Client: The target is Mutator protein, with this sequence: MKLKQAYTVIYIKDKTTNKFLFLYRNKKKNDINHGKYIGIGGKIEPGESKDECIMREVYEETNLTLNTFYYMGEVRYIDIGSSTYEKMYVYYSDDYTGEIKECSEGTLKFMSEKEFYASPHWAEDKIFLDYALKNIPFKSVDYYYLNGFNFKTILLNR

The starting minibinder is: MAKKTVKGQTIYIDENNEIVIELEDGDIDKEEFLKAAHPVLKEFAKKKGIDTDKLIKEFAEAIEFSLENQ

In silico complex, binder last:
Amino acid sequence: MKLKQAYTVIYIKDKTTNKFLFLYRNKKKNDINHGKYIGIGGKIEPGESKDECIMREVYEETNLTLNTFYYMGEVRYIDIGSSTYEKMYVYYSDDYTGEIKECSEGTLKFMSEKEFYASPHWAEDKIFLDYALKNIPFKSVDYYYLNGFNFKTILLNR
Amino acid sequence: MAKKTVKGQTIYIDENNEIVIELEDGDIDKEEFLKAAHPVLKEFAKKKGIDTDKLIKEFAEAIEFSLENQ
Repeated sequence: MKLKQAYTVIYIKDKTTNKFLFLYRNKKKNDINHGKYIGIGGKIEPGESKDECIMREVYEETNLTLNTFYYMGEVRYIDIGSSTYEKMYVYYSDDYTGEIKECSEGTLKFMSEKEFYASPHWAEDKIFLDYALKNIPFKSVDYYYLNGFNFKTILLNR
Repeated sequence: MAKKTVKGQTIYIDENNEIVIELEDGDIDKEEFLKAAHPVLKEFAKKKGIDTDKLIKEFAEAIEFSLENQ
């Protein structure tokens, strides 16, 4: 299996409300995430560590500065037909400074877990979010795809 | 086709004609699971109009990859 791209994502909790910061992707129609709420993050750049990527993406997308953050685990998106995969490193934080500002990629919103699951989202994300939103580490979650078909295949390794 | 379960690992085709696999624990017998999965993969390949032998081979490679990185 060949790694095509690595990403980061973080779920940022406001301690006073117990709500998490999500990004509603609504700026580009050709965005695979268009019309869905996702966590904060993006592609890891050449020469950048995953920790550096999270700090950069959070500041760029939200104007927040993380004081502490915790690594939760990795999600792998395995394309069976091409023998390639993409990887996403998952993080949690509840300790930041600053005030959110408008994001060029979408609309930021603090949401309870109930609000999020009642909103447009990737249904399969619940598998790892049951751990990540509780600040509970996991090793990996693997999703399998074949030529645009979703296998709904989940290998949760704790 | 009925759900196939081997030592807590499960594979079946759901009501939407998608394959569902439930693998939670780390001690998976790859050969035994793939043997049990074969009739489910064969049925899925027929339903989707894809090459059965190719699907089985590629699925086995993906499972091996997943288990090597646990």

Consultant: Every structure and outcome here is a prediction, with no experimental measurement behind it.

Client: The first mutant changes glutamate 58 to tyrosine, glutamate 61 to aspartate, isoleucine 63 to phenylalanine and phenylalanine 65 to glutamine. On the target, Glu58 touches Ile80, Glu61 grazes Ser83, Ile63 meets Tyr144, and Phe65 sits against Met1, Arg76, Ile78 and Tyr85. Does it stick better?

Consultant: No, predicted binding is worse, and no reliable bound arrangement emerges. Losing the binder's Phe65 ring is a plausible cause, but these four mutations in its second helix cannot be separated here.

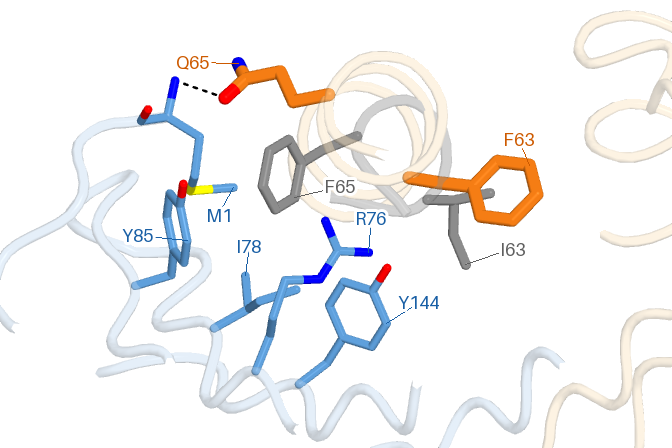
Phenylalanine 65 to glutamine and isoleucine 63 to phenylalanine, with old side chains gray, new ones orange, and target Met1, Arg76, Ile78, Tyr85 and Tyr144 blue. Here and below, any dashes link polar atoms that lie close in one sampled model; the description keeps to bonds found in a majority of the models.

Client: In that helix, Phe59 rests on the target's Tyr144. Does binding survive phenylalanine 59 to leucine?

Consultant: Yes, it is predicted to stay intact. The binder shifts, bringing Leu59 against target Thr153 and pairing the backbone of its Ile19 with target Ile154. A ring seems dispensable here, but without a gain the mutation is not kept.

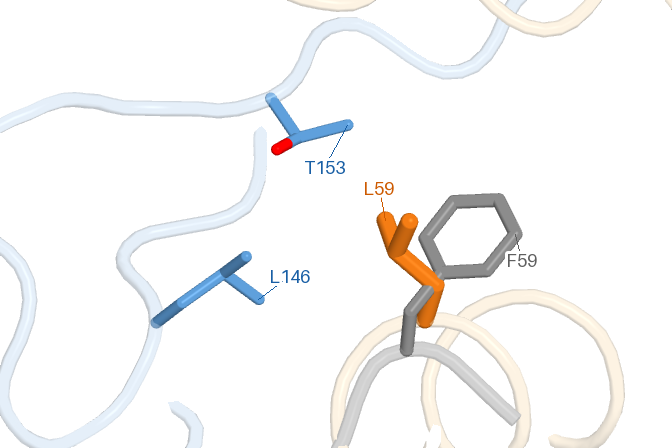
Phenylalanine 59 to leucine near target Leu146 and Thr153, with the old binder overlaid on the new pose.

Client: The binder's Val20 and Ile21 brush the target around Lys152, Phe65 covers the Ile78 patch, and Ser66 hydrogen-bonds to target Asp142 and Tyr144. Does combining valine 20 to alanine, isoleucine 21 to leucine, phenylalanine 65 to valine and serine 66 to phenylalanine weaken the interaction?

Consultant: Yes, the modelled interaction weakens, and the binder's placement becomes uncertain. Losing both the ring at 65 and the hydroxyl at 66 may explain it, though neither is isolated.

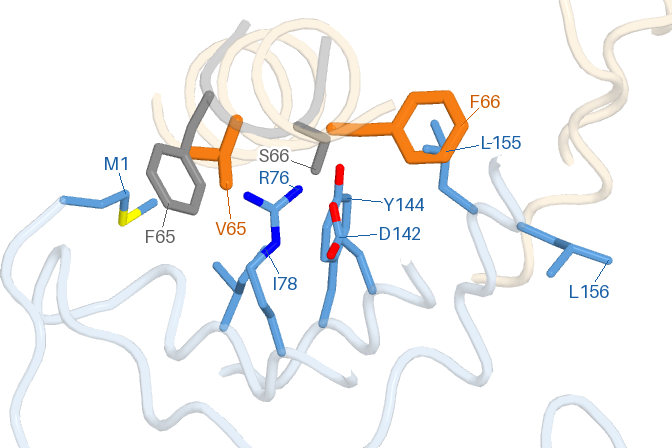
Phenylalanine 65 to valine and serine 66 to phenylalanine, overlaid on the earlier pose near target Arg76, Ile78, Asp142 and Tyr144.

Client: What happens with just phenylalanine 65 to tyrosine, where the ring meets the target's Met1, Arg76, Ile78 and Tyr85?

Consultant: Binding is expected to deteriorate. The binder moves, and Tyr65 retains only Met1 and Ile78 of those partners. The added hydroxyl may be awkward to accommodate in this largely nonpolar patch.

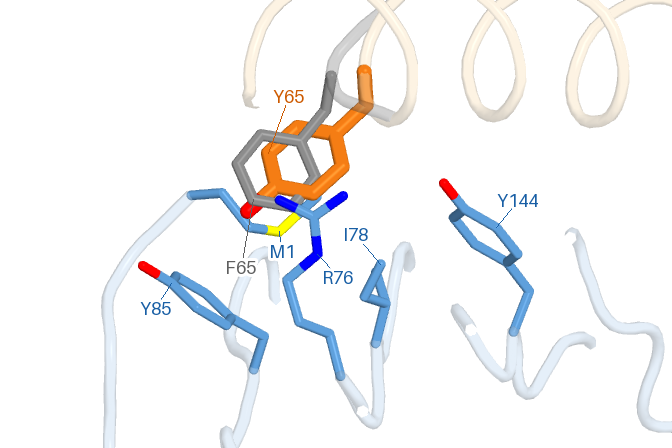
Phenylalanine 65 to tyrosine beside target Met1, Arg76, Ile78, Tyr85 and Tyr144.

Client: Next come glutamate 18 to arginine, glutamate 24 to leucine, phenylalanine 44 to isoleucine and leucine 67 to valine. Glu18 skims target Asn150 and Lys152, Glu24 skims Leu156, Phe44 leans on Phe151, and Leu67 has no stable partner. Does the target get a stronger binder?

Consultant: No, an equivalent one by prediction, so the starting design stays. In a shifted pose, Arg18 reaches target Glu124 and Leu24 grazes target Arg158, while Ile44 and Val67 make no lasting contact. Gains and losses may cancel.

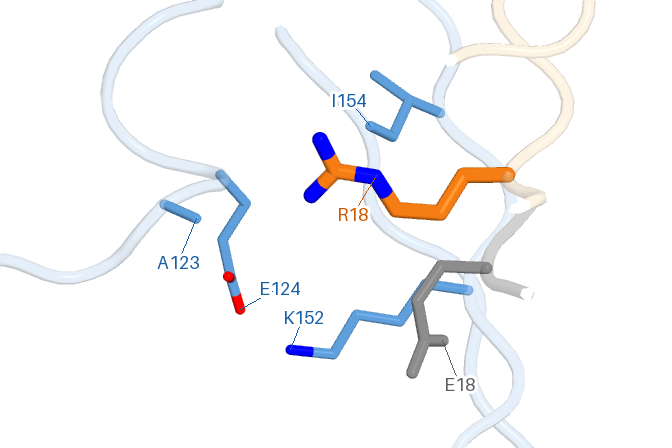
Glutamate 18 to arginine near target Glu124 and Lys152, with the old binder overlaid on the new pose.

Client: Another mutant has aspartate 14 to proline, glutamate 18 to aspartate, glutamate 24 to serine and serine 66 to arginine. The first three positions only brush the target's Asn150, Lys152 or Leu156, while Ser66 bonds to its Asp142 and Tyr144. Does this improve binding?

Consultant: No, computed binding is worse. Asp18 forms a salt bridge with target Lys152 and Arg66 with target Asp142, but Arg66 also lies near the target's Arg76, and the binder shifts. Charge repulsion could contribute, as could putting proline in a binder strand.

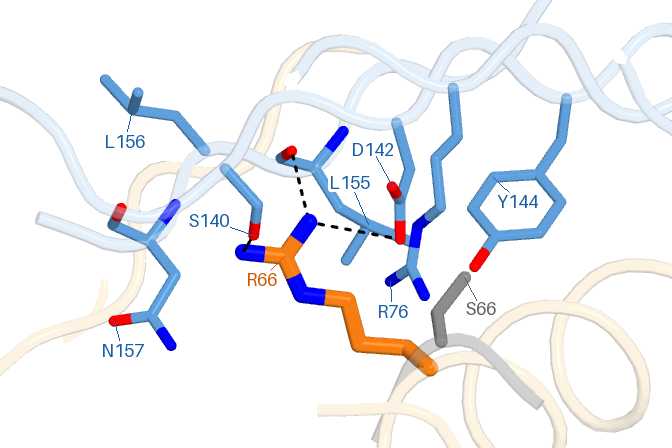
Serine 66 to arginine among target Arg76, Ser140, Asp142, Tyr144 and Leu155.

Client: Lys48, in the binder's first helix, lies against target Phe149. Does binding withstand lysine 48 to valine?

Consultant: Yes, it is predicted to hold level, and the mutation is left behind. Val48 touches the same ring, which suggests that this contact relies on lysine's hydrocarbon stem more than its charge.

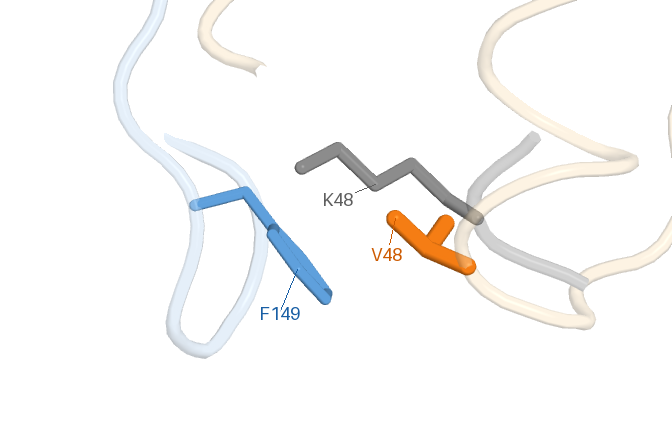
Lysine 48 to valine beside target Phe149.

Client: Does serine 66 to leucine alone, replacing the hydroxyl that bonds to target Asp142 and Tyr144, weaken the interaction?

Consultant: Yes, the predicted interaction is weaker. Leu66 touches target Leu155 in a shifted pose, but its side chain cannot hydrogen-bond. Nonpolar contact apparently does not make up for the lost bonds.

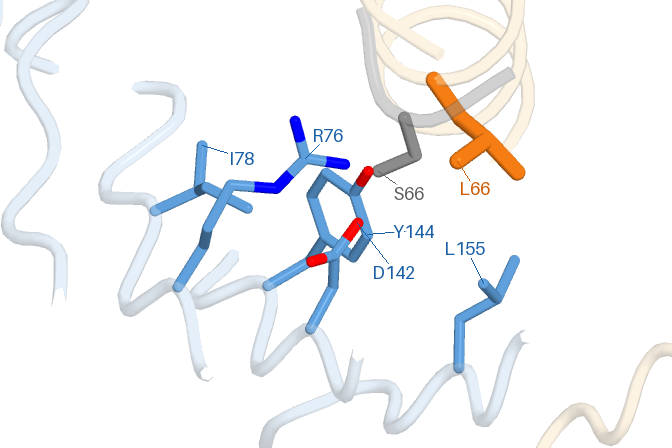
Serine 66 to leucine near target Asp142, Tyr144 and Leu155.

Client: The binder's Glu58 rests on target Ile80. What happens with glutamate 58 to tyrosine by itself?

Consultant: Modelled binding stays about level, so it is not adopted. Tyr58 touches target Ile80 and Leu146, but the binder's Phe59 and Ile63 slide off target Tyr144, perhaps offsetting the added packing.

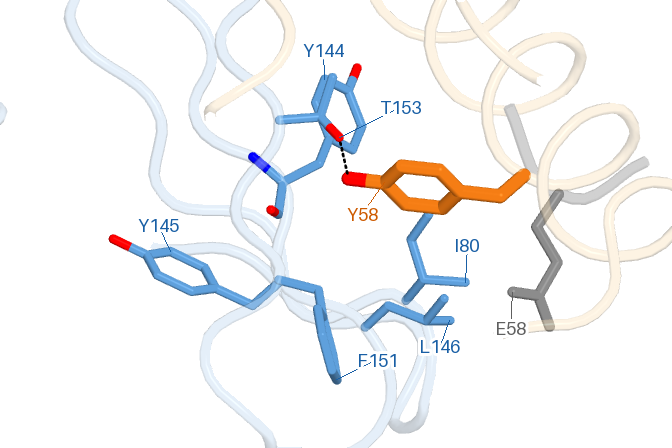
Glutamate 58 to tyrosine near target Ile80, Tyr144 and Leu146, with the old binder overlaid on the new pose.

Client: At that same contact with target Ile80, does glutamate 58 to isoleucine make a stronger partner?

Consultant: Yes, a stronger one is predicted, and it becomes the best design so far. Ile58 settles against target Phe151, and the repositioned binder pairs its Leu23 backbone with target Ile154. A compact, branched hydrophobic side chain probably suits that aromatic surface better than glutamate or the larger tyrosine.

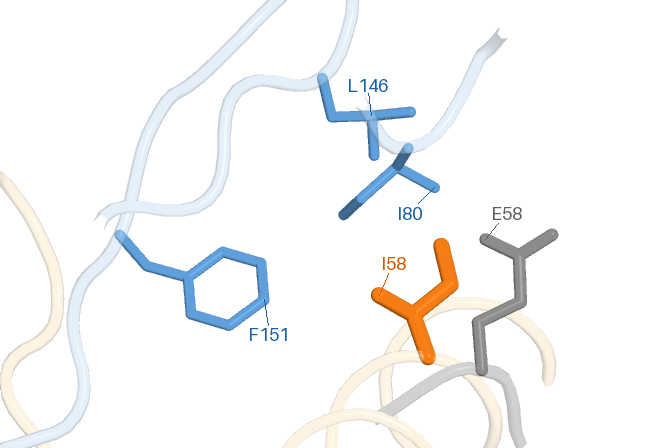
Glutamate 58 to isoleucine near target Ile80, Leu146 and Phe151, with the old binder overlaid on the new pose.

Client: With Ile58 carried forward, the binder's terminal Gln70 lightly touches target Lys139 and Leu155. Does binding survive glutamine 70 to serine?

Consultant: Yes, predicted binding is essentially unchanged, and Gln70 stays. Ser70 hydrogen-bonds to target Arg76 and Ser140, but neighbouring Asn69 loses its bond to target Glu74. This looks like an even trade of polar contacts.

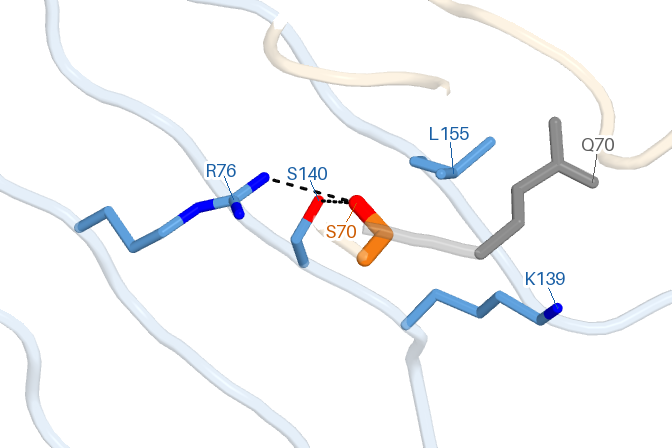
Glutamine 70 to serine beside target Arg76, Lys139, Ser140 and Leu155.

Client: The binder's Phe59 now lies against target Phe149 and Phe151. Does phenylalanine 59 to tyrosine loosen the interaction?

Consultant: Yes, the computed interaction is far weaker. Tyr59 hydrogen-bonds to target Thr153 and no longer packs against either ring. Satisfying the hydroxyl seems to cost valuable hydrophobic contact.

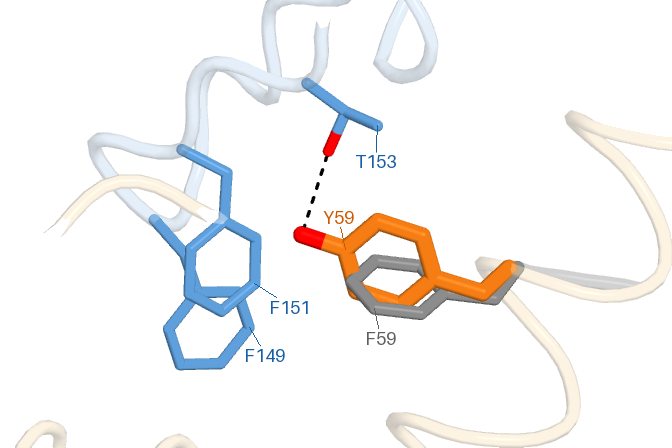
Phenylalanine 59 to tyrosine near target Phe149, Phe151 and Thr153.

Client: In the best design so far, Phe65 touches target Met1, Arg76, Ile78, Tyr85 and Tyr144, and its backbone bonds to Arg76. What does phenylalanine 65 to glutamine do alone?

Consultant: Binding is expected to deteriorate sharply. There is no dependable pose to read contacts from, but a flexible polar side chain presumably cannot replace a broad ring as an anchor.

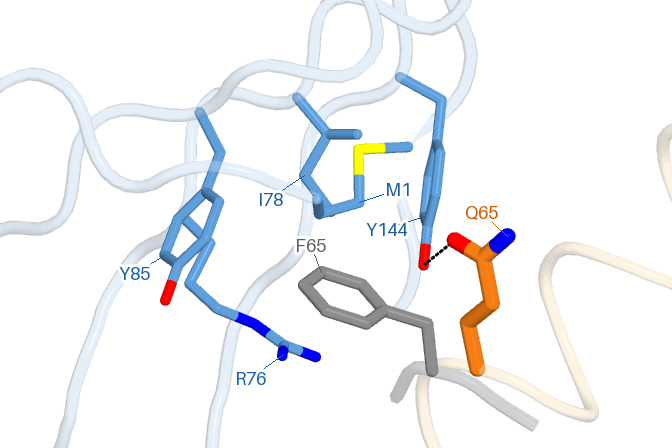
Phenylalanine 65 to glutamine with target Met1, Arg76, Ile78, Tyr85 and Tyr144.

Client: The binder's Ser66 now hydrogen-bonds to target Asp142, Tyr144 and Thr153. Does serine 66 to aspartate make it stick better?

Consultant: No, predicted binding is much worse. Asp66 gains a salt bridge to target Arg76 but sits close to the negative Asp142. The binder shifts, and its Asp14 loses a salt bridge to target Lys152. With both charges nearby on the target, either charge at 66 probably meets repulsion.

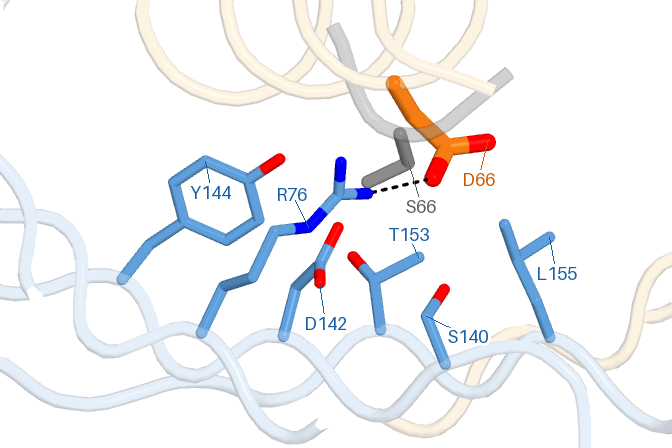
Serine 66 to aspartate among target Arg76, Asp142, Tyr144, Thr153 and Leu155.

Client: Leu23, in the binder's third strand, pairs its backbone with target Ile154 and Leu156. Does binding come through leucine 23 to valine intact?

Consultant: No, it is predicted to weaken greatly. Val23 keeps the pairing and adds contact with target Leu155, so the local contacts do not explain the drop. Elsewhere, binder Phe59 leaves target Phe151 and Phe65 leaves target Arg76, which may matter.

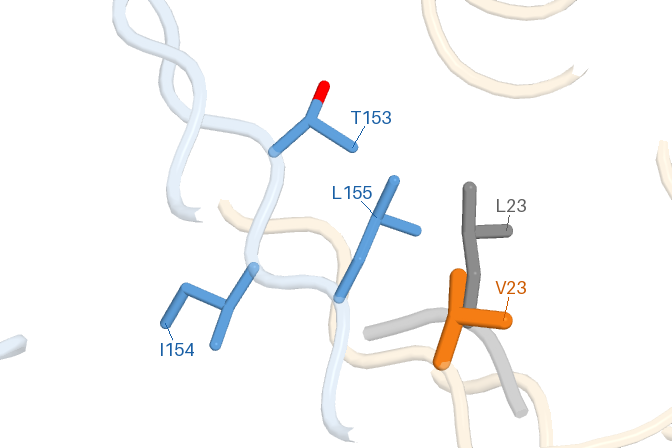
Leucine 23 to valine beside target Thr153, Ile154 and Leu155.

Client: Returning to the serine that bonds to target Asp142, Tyr144 and Thr153, does serine 66 to glutamate weaken the interaction?

Consultant: Yes, the modelled interaction weakens, though less than with aspartate. Glu66 bridges to target Arg76 and keeps a bond to Tyr144, but it too lies near Asp142, and the pose shifts. Its longer reach may ease the charge conflict without removing it.

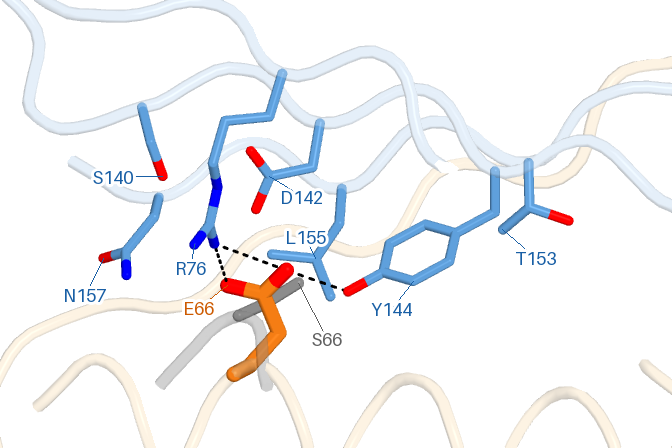
Serine 66 to glutamate among target Arg76, Asp142, Tyr144, Thr153 and Leu155.

Client: Consider phenylalanine 59 to leucine, phenylalanine 65 to tryptophan, serine 66 to glutamine and glutamine 70 to serine together. On the target, Phe59 meets Phe149 and Phe151, Phe65 covers the Ile78 patch, Ser66 bonds to Asp142, Tyr144 and Thr153, and Gln70 grazes Lys139 and Leu155. Is this a stronger partner than the best design so far?

Consultant: Yes, a far stronger one by prediction, and all four mutations are kept. Leu59 touches target Phe151, and Trp65 spans target Met1, Arg76, Ile78 and Tyr85. Gln66 hydrogen-bonds to the side chains and backbones of target Ser140 and Thr153, while Ser70 bonds to target Arg76 and Ser140. The binder's Asp25 also gains backbone pairing with target Leu156.

Tryptophan plausibly preserves the aromatic anchor, while glutamine offers glutamate's reach without its charge. No single mutation can take the credit: Leu59 and Ser70 each make little difference alone in earlier designs, and Trp65 and Gln66 appear only in this combination.

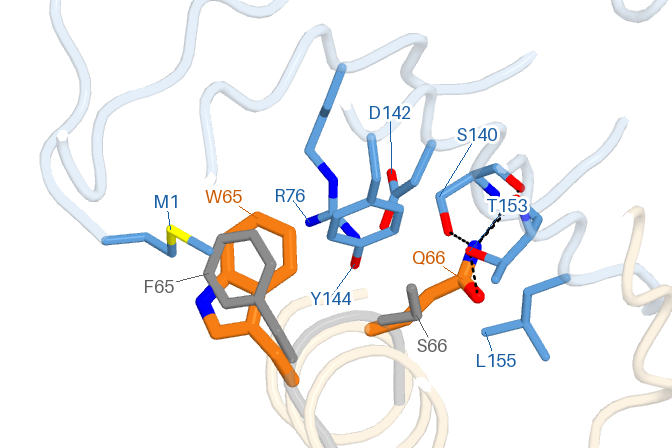
Serine 66 to glutamine and phenylalanine 65 to tryptophan near target Met1, Arg76, Ser140, Asp142 and Thr153.

Client: Which design is best overall?

Consultant: That last mutant, which carries Ile58, Leu59, Trp65, Gln66 and Ser70. It is predicted to bind far better than the start, with a confidently modelled interface. Its sequence is: MAKKTVKGQTIYIDENNEIVIELEDGDIDKEEFLKAAHPVLKEFAKKKGIDTDKLIKILAEAIEWQLENS

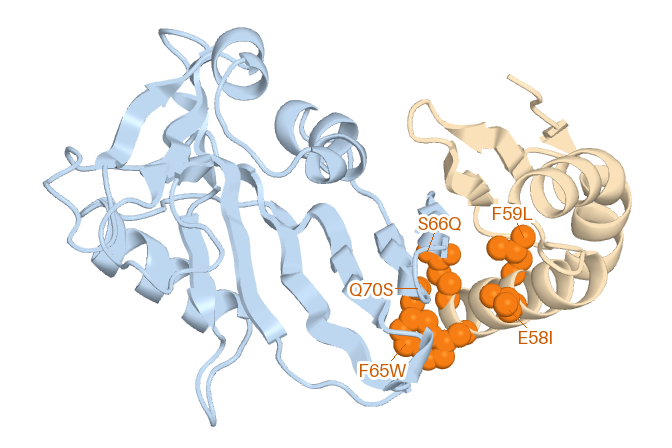
The whole final complex, with the target pale blue, the binder pale orange and side chains that differ from the start as orange spheres.

Client: So what does this target want from a binder?

Consultant: The predictions favor a binder that lays both a strand and a helix against the target. Binder residues 19, 21, 23 and 25 pair their backbones with target Lys152, Ile154 and Leu156. Acidic side chains flank that pairing, with Asp14 and Glu18 meeting target Lys152 and Asp25 meeting target Lys139.

Along the helix, they favor nonpolar side chains at 58 and 59 against target Phe151, with binder Phe44, Ile50 and Leu55 around nearby Phe149. Position 65 does best with phenylalanine or tryptophan on the target's Met1, Arg76, Ile78 and Tyr85. Position 66 suits an uncharged hydrogen-bonding residue, either serine or, in the final combination, glutamine. Positions 48 and 70 look more tolerant.

They argue against tyrosine at 59 or 65, losing the ring at 65, a charged or purely hydrophobic residue at 66, and valine at 23. A new salt bridge or hydrogen bond is not enough to go on, since several mutants gain one while their predicted binding falls.